Student: The target is Caenorhabditis acyl carrier protein: MFEEYLNAPTVEGKVQQLIGFLVQKDASEIGNDFAFRDEDPDRAEYFNTMIAEALTSFFNVPSDLSDVEPLNTVQDIVDRINNAE

The starting minibinder is: SKDEKKKDTLLKFVSFLKFAYLRDYYSPDNKEVANKIKEYAEKMKEIVRNADMGNLEKLKEELSETVKELHDFLGIEYDEEEFKKEVEKAYNLN

Backbone model:
């Protein structure tokens, strides 16, 4: 169910859940300094596509692939969401 | 209104379905798949926007028909009963 994917009460928690979903780890294993591109460097375009879609659809931060390419950690994504407010 | 809250919840359900299909079936080598998933997700959103919230069974049938077409395109099996169960869960969240 969609509520089980991004149900954390904070932006930080939601992004931890998102990245955990993409790397197939529990959100509790995903710290804010987690460098998801280093975890799976061969999947850069996949991460860009999925994170851009999530930012646009779930966080209401319209994002294209170039907006996501420089984001390397969970904290980078959190900062983008918070700065768009 | 209760109906607008139910529609909002169902639209979020469709957005998560879109995301899950993209996660599972999109690859950079086949962007046609991404375009089709986006197309079918938009069709499902229009079904929800136009739905009579008093007629859950019709909503389930219309969404099911659309998801079946997407599963046929993706070449994957479709479990109609499980999908309709998920629609009902989303419908009942509010």
């Amino acid at each position: 169910m969609f509520e089980e994917y991004l149900n954390a009460p904070t932006v930080e928690g939601k992004v931890q859940q998102l990245i955990g979903f993409l790397v197939q780890k529990d959100a509790s294993e995903i710290g804010n300094d987690f460098a998801f591109r280093d975890e799976d460097p061969d999947r850069a375009e996949y991460f860009n596509t999925m994170i851009a879609e999530a930012l646009t659809s779930f966080f209401n931060v319209p994002s294209d692939l170039s907006d996501v390419e420089p984001l390397n950690t969970v904290q980078d994504i959190v900062d983008r969401i918070n700065n768009a407010e | 209104s209760k109906d607008e809250k139910k529609k909002d919840t169902l639209l979020k359900f469709v957005s998560f379905l879109k995301f899950a299909y993209l996660r599972d079936y999109y690859s950079p080598d086949n962007k046609e798949v991404a375009n089709k998933i986006k197309e079918y997700a938009e069709k499902m959103k229009e079904i929800v926007r136009n739905a009579d919230m008093g007629n859950l069974e019709k909503l389930k049938e219309e969404l099911s028909e659309t998801v079946k077409e997407l599963h046929d395109f993706l070449g994957i099996e479709y479990d109609e009963e499980e999908f309709k169960k998920e629609v009902e869960k989303a419908y009942n969240l509010n």

Tutor: Every structure and binding outcome here is a computed prediction, not a measurement.

Student: Is S15A/A34V predicted to bind better?

Tutor: Yes, and it becomes the parent sequence. Binder Ser15 only grazes target Phe58, whereas Ala15 rests against it, plausibly because a methyl suits the ring better than a hydroxyl. Position 34 makes no lasting target contact, though neither substitution is tested alone.

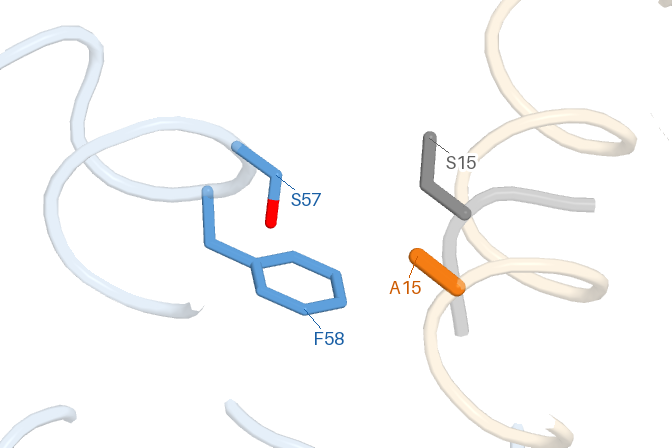
S15A beside target Ser57 and Phe58, with the old side chain gray, the new orange and target residues blue. Throughout, dashed lines are the polar contacts of just the one model drawn; the text follows the consensus of the predictions, so the two can differ.

Student: How does R23G/L93F rate?

Tutor: Harmful, by prediction. Binder Arg23 hydrogen-bonds to the target's Phe21 backbone and lies against Phe21 and Tyr46; glycine gives this up. Binder residue 93 also trades target Phe2 and Glu3 for Met1, so either substitution could be responsible.

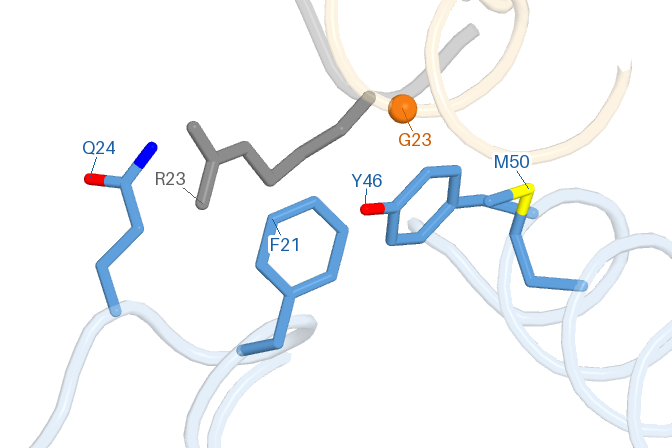
R23G with target Phe21, Gln24, Tyr46 and Met50.

Student: How does F13I/R23M/K89Y compare with the parent sequence?

Tutor: It is predicted to bind far more weakly. The substitutions replace a binder ring touching target Phe2, the arginine at target Phe21 and a lysine brushing target Glu3. No reliable bound arrangement emerges, so the new contacts are unknown.

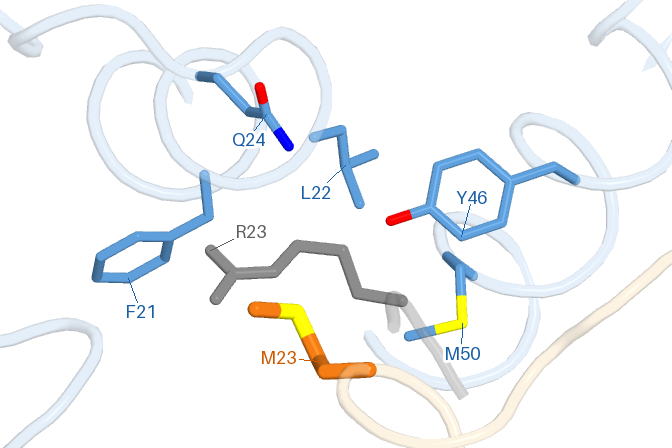
R23M with target Phe21, Gln24 and Tyr46.

Student: Is F13L expected to improve binding?

Tutor: No, it is predicted worse. Binder Phe13 meets target Phe2, while leucine finds no stable contact, and binder Lys12 loses Phe2 too. The ring's reach probably helps hold this patch together.

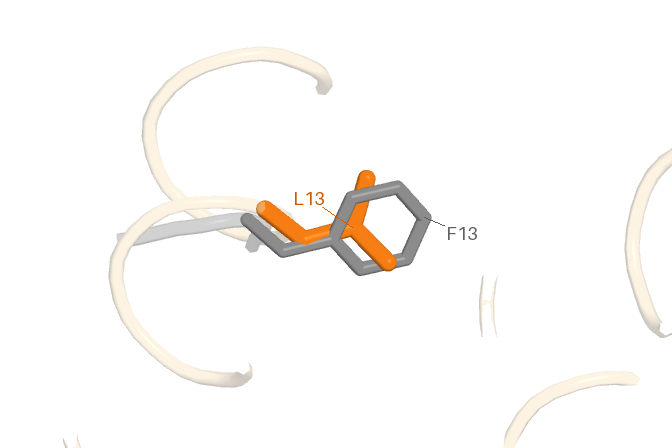
F13L, with the old binder overlaid on the new pose and no target residue near enough to draw.

Student: How would you rate T9W/F13K/F16S?

Tutor: Harmful in the predictions. All three original binder residues touch target Phe2; afterwards only position 13 does, and the binder shifts. Binder Phe16 also covers target Met1, Tyr5 and Phe21, while serine merely skims the surface. Lost nonpolar packing is a plausible cause.

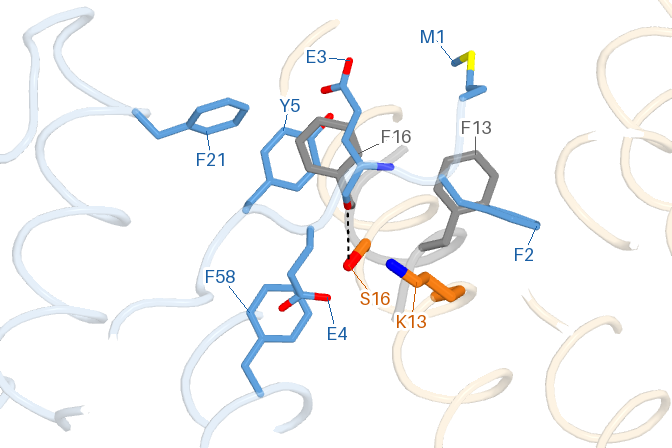
F16S and F13K with target Met1, Phe2, Tyr5 and Phe21.

Student: How does F19L bind relative to the parent sequence?

Tutor: Far more tightly, by prediction, and it is carried forward. Binder Phe19 contacts target Tyr5, Leu18, Phe21, Met50, Ala54 and Phe58; Leu19 contacts Met50, Glu53 and Phe58. Meanwhile binder Ala15 reaches target Glu53, binder Lys45 forms a salt bridge with it, and binder Arg23 meets target Gln24. The smaller side chain may let the first helix settle better.

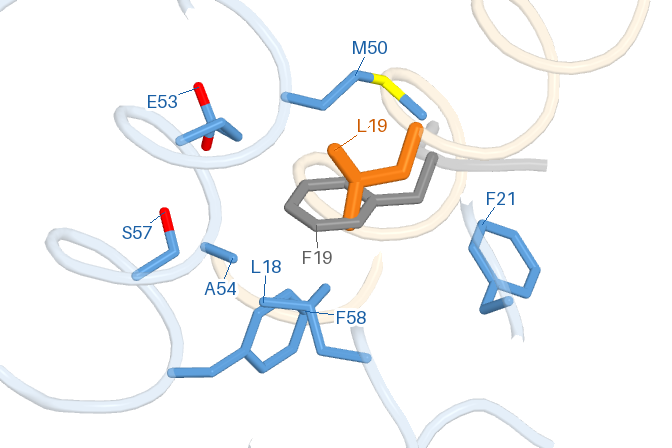
F19L with target Phe21, Met50, Glu53 and Phe58.

Student: Is K38A predicted to be the better binder?

Tutor: No, predicted comparable, so the parent sequence stays. Lys38, on the binder's second helix, pairs with target Glu45 and touches Thr49. Alanine does neither, suggesting that this salt bridge contributes little.

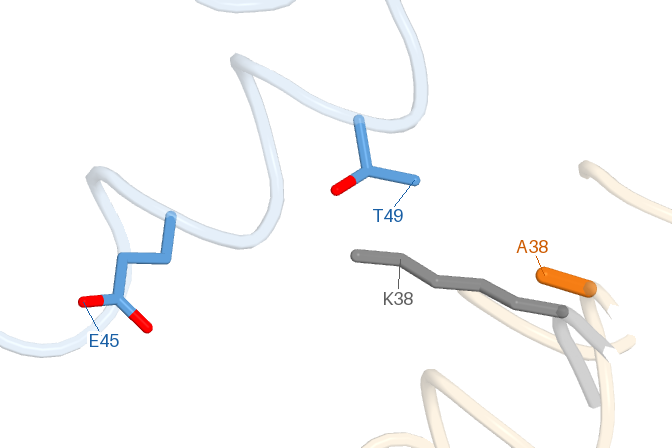
K38A with target Glu45 and Thr49.

Student: What is your rating of K12L/F16P/L93I?

Tutor: Very harmful, by prediction, with no dependable placement on the target. All three original binder residues contact target Phe2. Proline may also disrupt the first helix, but its effect is not isolated.

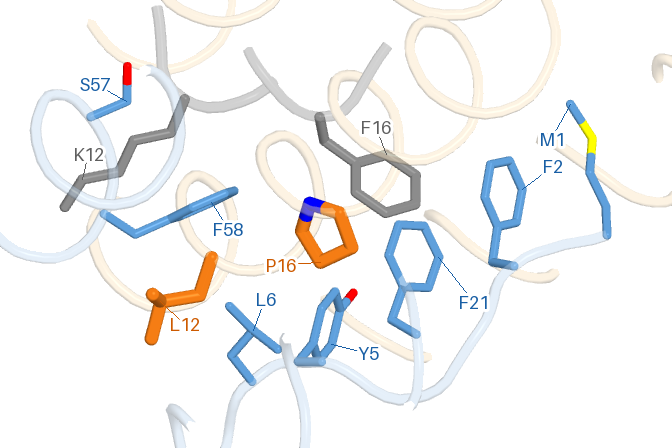
F16P and K12L with target Phe2, Tyr5, Phe21 and Phe58.

Student: How does A15R/Y26R/L93V compare?

Tutor: Modelled binding is far weaker. Binder residue 15 keeps target Phe58 but swaps Glu53 for Ser57, and binder Lys45 loses its salt bridge, perhaps through crowding by arginine. Binder loop residue 26 keeps target Tyr46 but loses Arg43, and binder residue 93 leaves target Phe2. Any of these could matter.

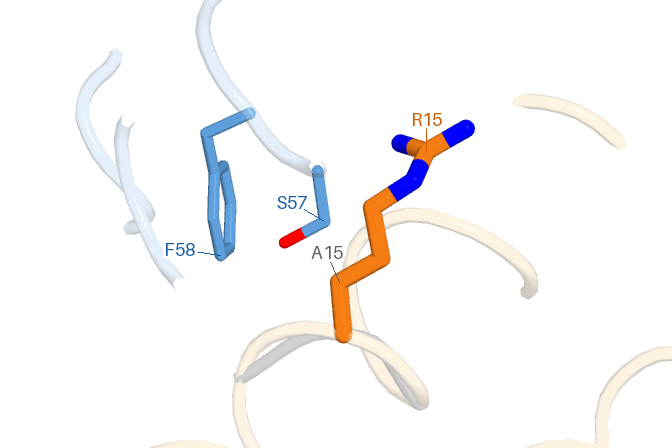
A15R with target Ser57 and Phe58, the old binder overlaid on the new pose.

Student: Is K2E/K18Y/G54D predicted to bind better?

Tutor: Yes, and all three join the parent sequence. Binder Tyr18 lies against target Glu53 as Lys18 does, but without the salt bridge; its broad ring may compensate. Binder positions 2 and 54 hold no target contact before or after, so the contacts leave the gain largely unexplained.

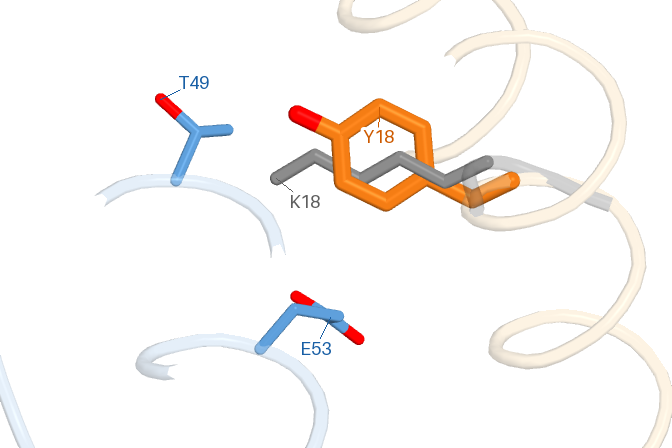
K18Y with target Thr49 and Glu53.

Student: How does Y18Q/L22R/E86L rate?

Tutor: Neutral, by prediction, and it is not kept. Binder Gln18 adds a hydrogen bond to target Glu53, and binder Arg22 adds a salt bridge there while retaining target Met50. Binder positions 86 and 16 draw away from target Met1, so gains and losses may cancel.

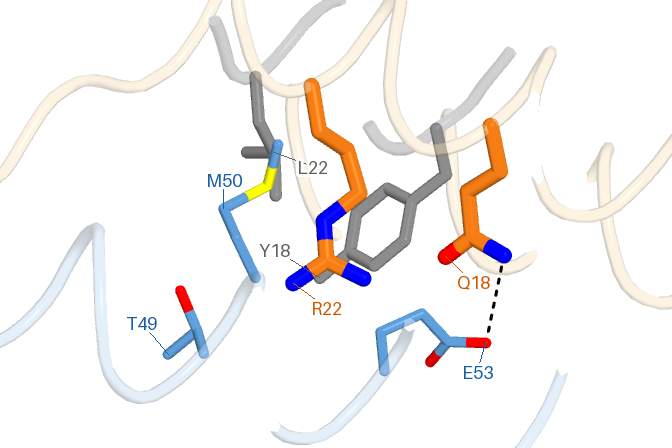
L22R and Y18Q with target Thr49, Met50 and Glu53.

Student: How does E69K compare?

Tutor: It is expected to bind much like the parent sequence, which stays. Neither side chain at this position on the binder's third helix engages the target.

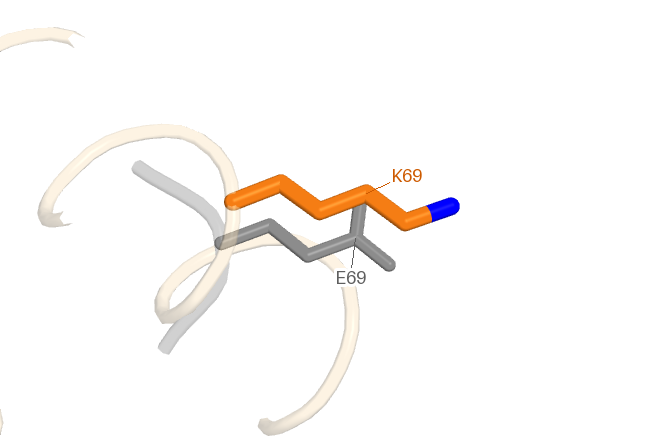
E69K, with no target residue near enough to draw.

Student: Is Y18S a predicted improvement?

Tutor: No, it is predicted worse. Binder Tyr18 leans on target Glu53, which serine hardly reaches. This suggests that the position needs length, and a hydroxyl alone is not enough.

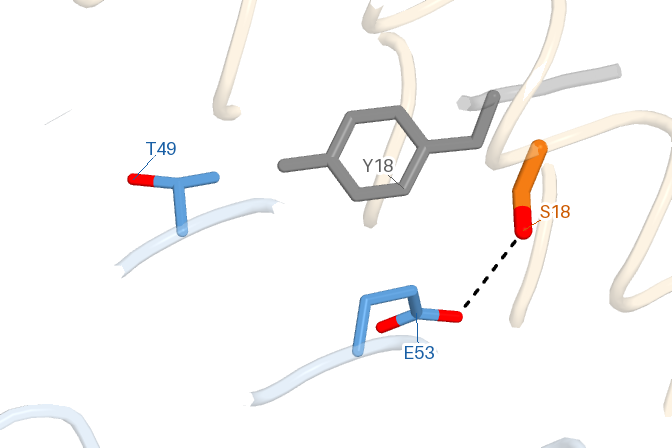
Y18S with target Thr49 and Glu53.

Student: How would you rate K12R/L19K/L22I?

Tutor: Predicted to be very harmful, without a trustworthy complex to inspect. In the parent sequence, Lys12 touches target Phe2 and Phe58, and both leucines touch target Met50. Burying a charge at position 19 could be costly, though the other substitutions may contribute.

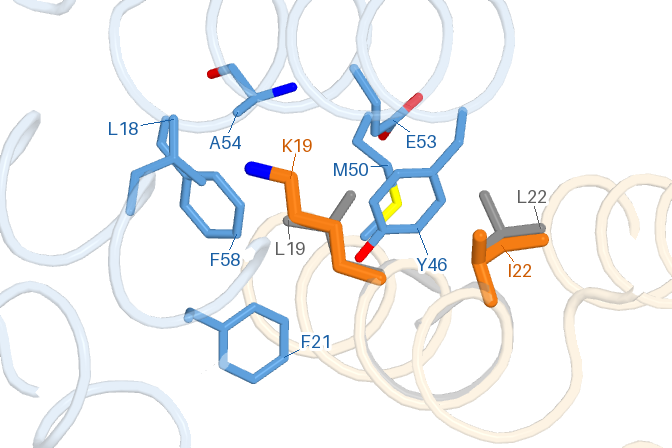
L19K and L22I overlaid on the earlier design's pose, with target Phe21, Met50 and Glu53.

Student: How does R23N bind compared with the parent sequence?

Tutor: More weakly, by prediction. Binder Asn23 still touches target Phe21 and gains a hydrogen bond to Tyr46, but loses the Phe21 backbone bond and the Gln24 contact. Binder Phe16 also leaves Phe21. Arginine's long reach seems to matter.

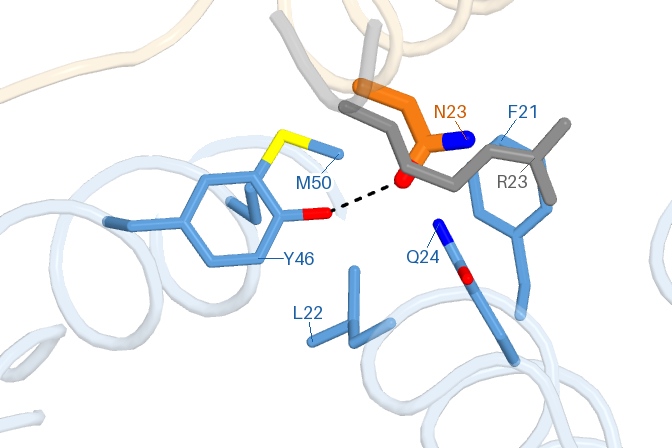
R23N with target Phe21, Gln24 and Tyr46.

Student: Is A15G/F16L/L22H expected to bind better?

Tutor: No, it is predicted far worse. Binder Gly15 scarcely meets target Phe58, and glycine may loosen the helix. Binder Leu16 keeps target Phe2 but exchanges Met1, Tyr5 and Phe21 for Leu6 and Phe58, while binder His22 keeps target Met50 and adds Thr49. Their effects cannot be separated.

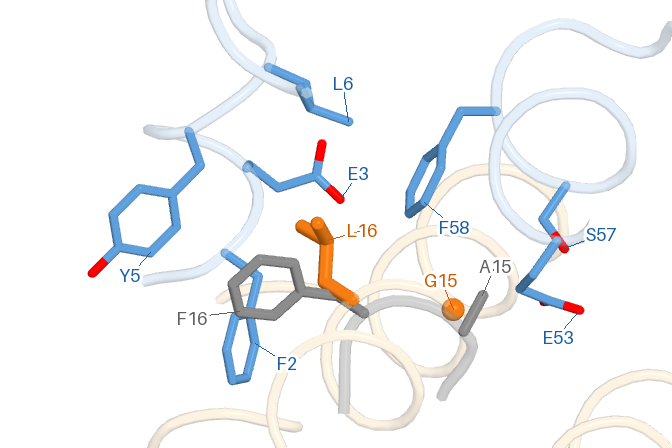
F16L and A15G with target Phe2, Tyr5, Leu6 and Phe58.

Student: How does L19V rate?

Tutor: Harmful, by prediction. Binder Val19 retains target Met50 and Glu53 and adds Phe21, but binder Ala15 loses target Phe58. Valine's shorter, beta-branched shape may fit this helix less well.

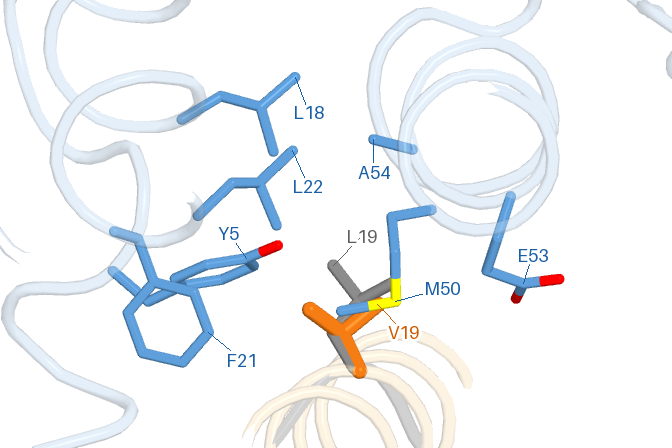
L19V with target Phe21, Met50 and Glu53.

Student: Which design is best overall?

Tutor: The one carrying K2E/S15A/K18Y/F19L/A34V/G54D. It is predicted to bind far better than the start, with a confidently modelled interface.

Its sequence is: SEDEKKKDTLLKFVAFLYLAYLRDYYSPDNKEVVNKIKEYAEKMKEIVRNADMDNLEKLKEELSETVKELHDFLGIEYDEEEFKKEVEKAYNLN

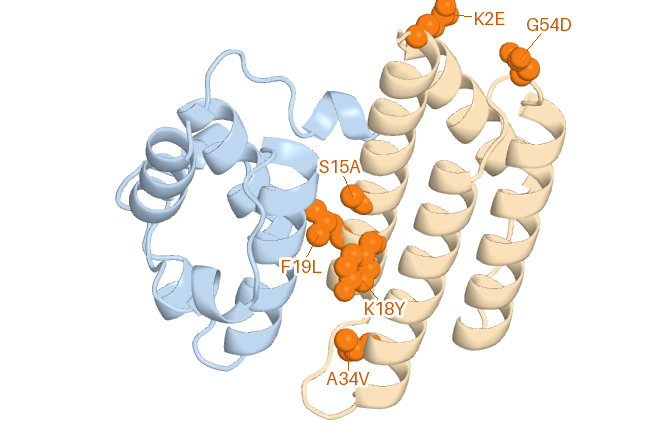
The whole final complex, with the target pale blue, the binder pale orange and side chains that differ from the start as orange spheres.

Student: What does this target want from a binder?

Tutor: The predictions favor a helix laying nonpolar side chains over target Phe2, Tyr5, Phe21, Met50 and Phe58. On the binder, that means aromatic Phe13 and Phe16, a small Ala15, and leucine at 19 rather than phenylalanine or valine. They also favor a sizeable residue such as Tyr18 beside target Glu53, and Arg23 reaching the target's Phe21 backbone. Binder Thr9, Lys12 and Leu93 surround target Phe2, while binder Leu22, Tyr26 and Lys45 meet target Met50, Tyr46 and Glu53, respectively.

They disfavor shortening binder residues 13, 18 or 23. Less certainly, since these appear only in combinations, they disfavor replacing Phe16, putting glycine or arginine at 15, or placing lysine at 19. Extra contacts or salt bridges alone do not ensure better predicted binding.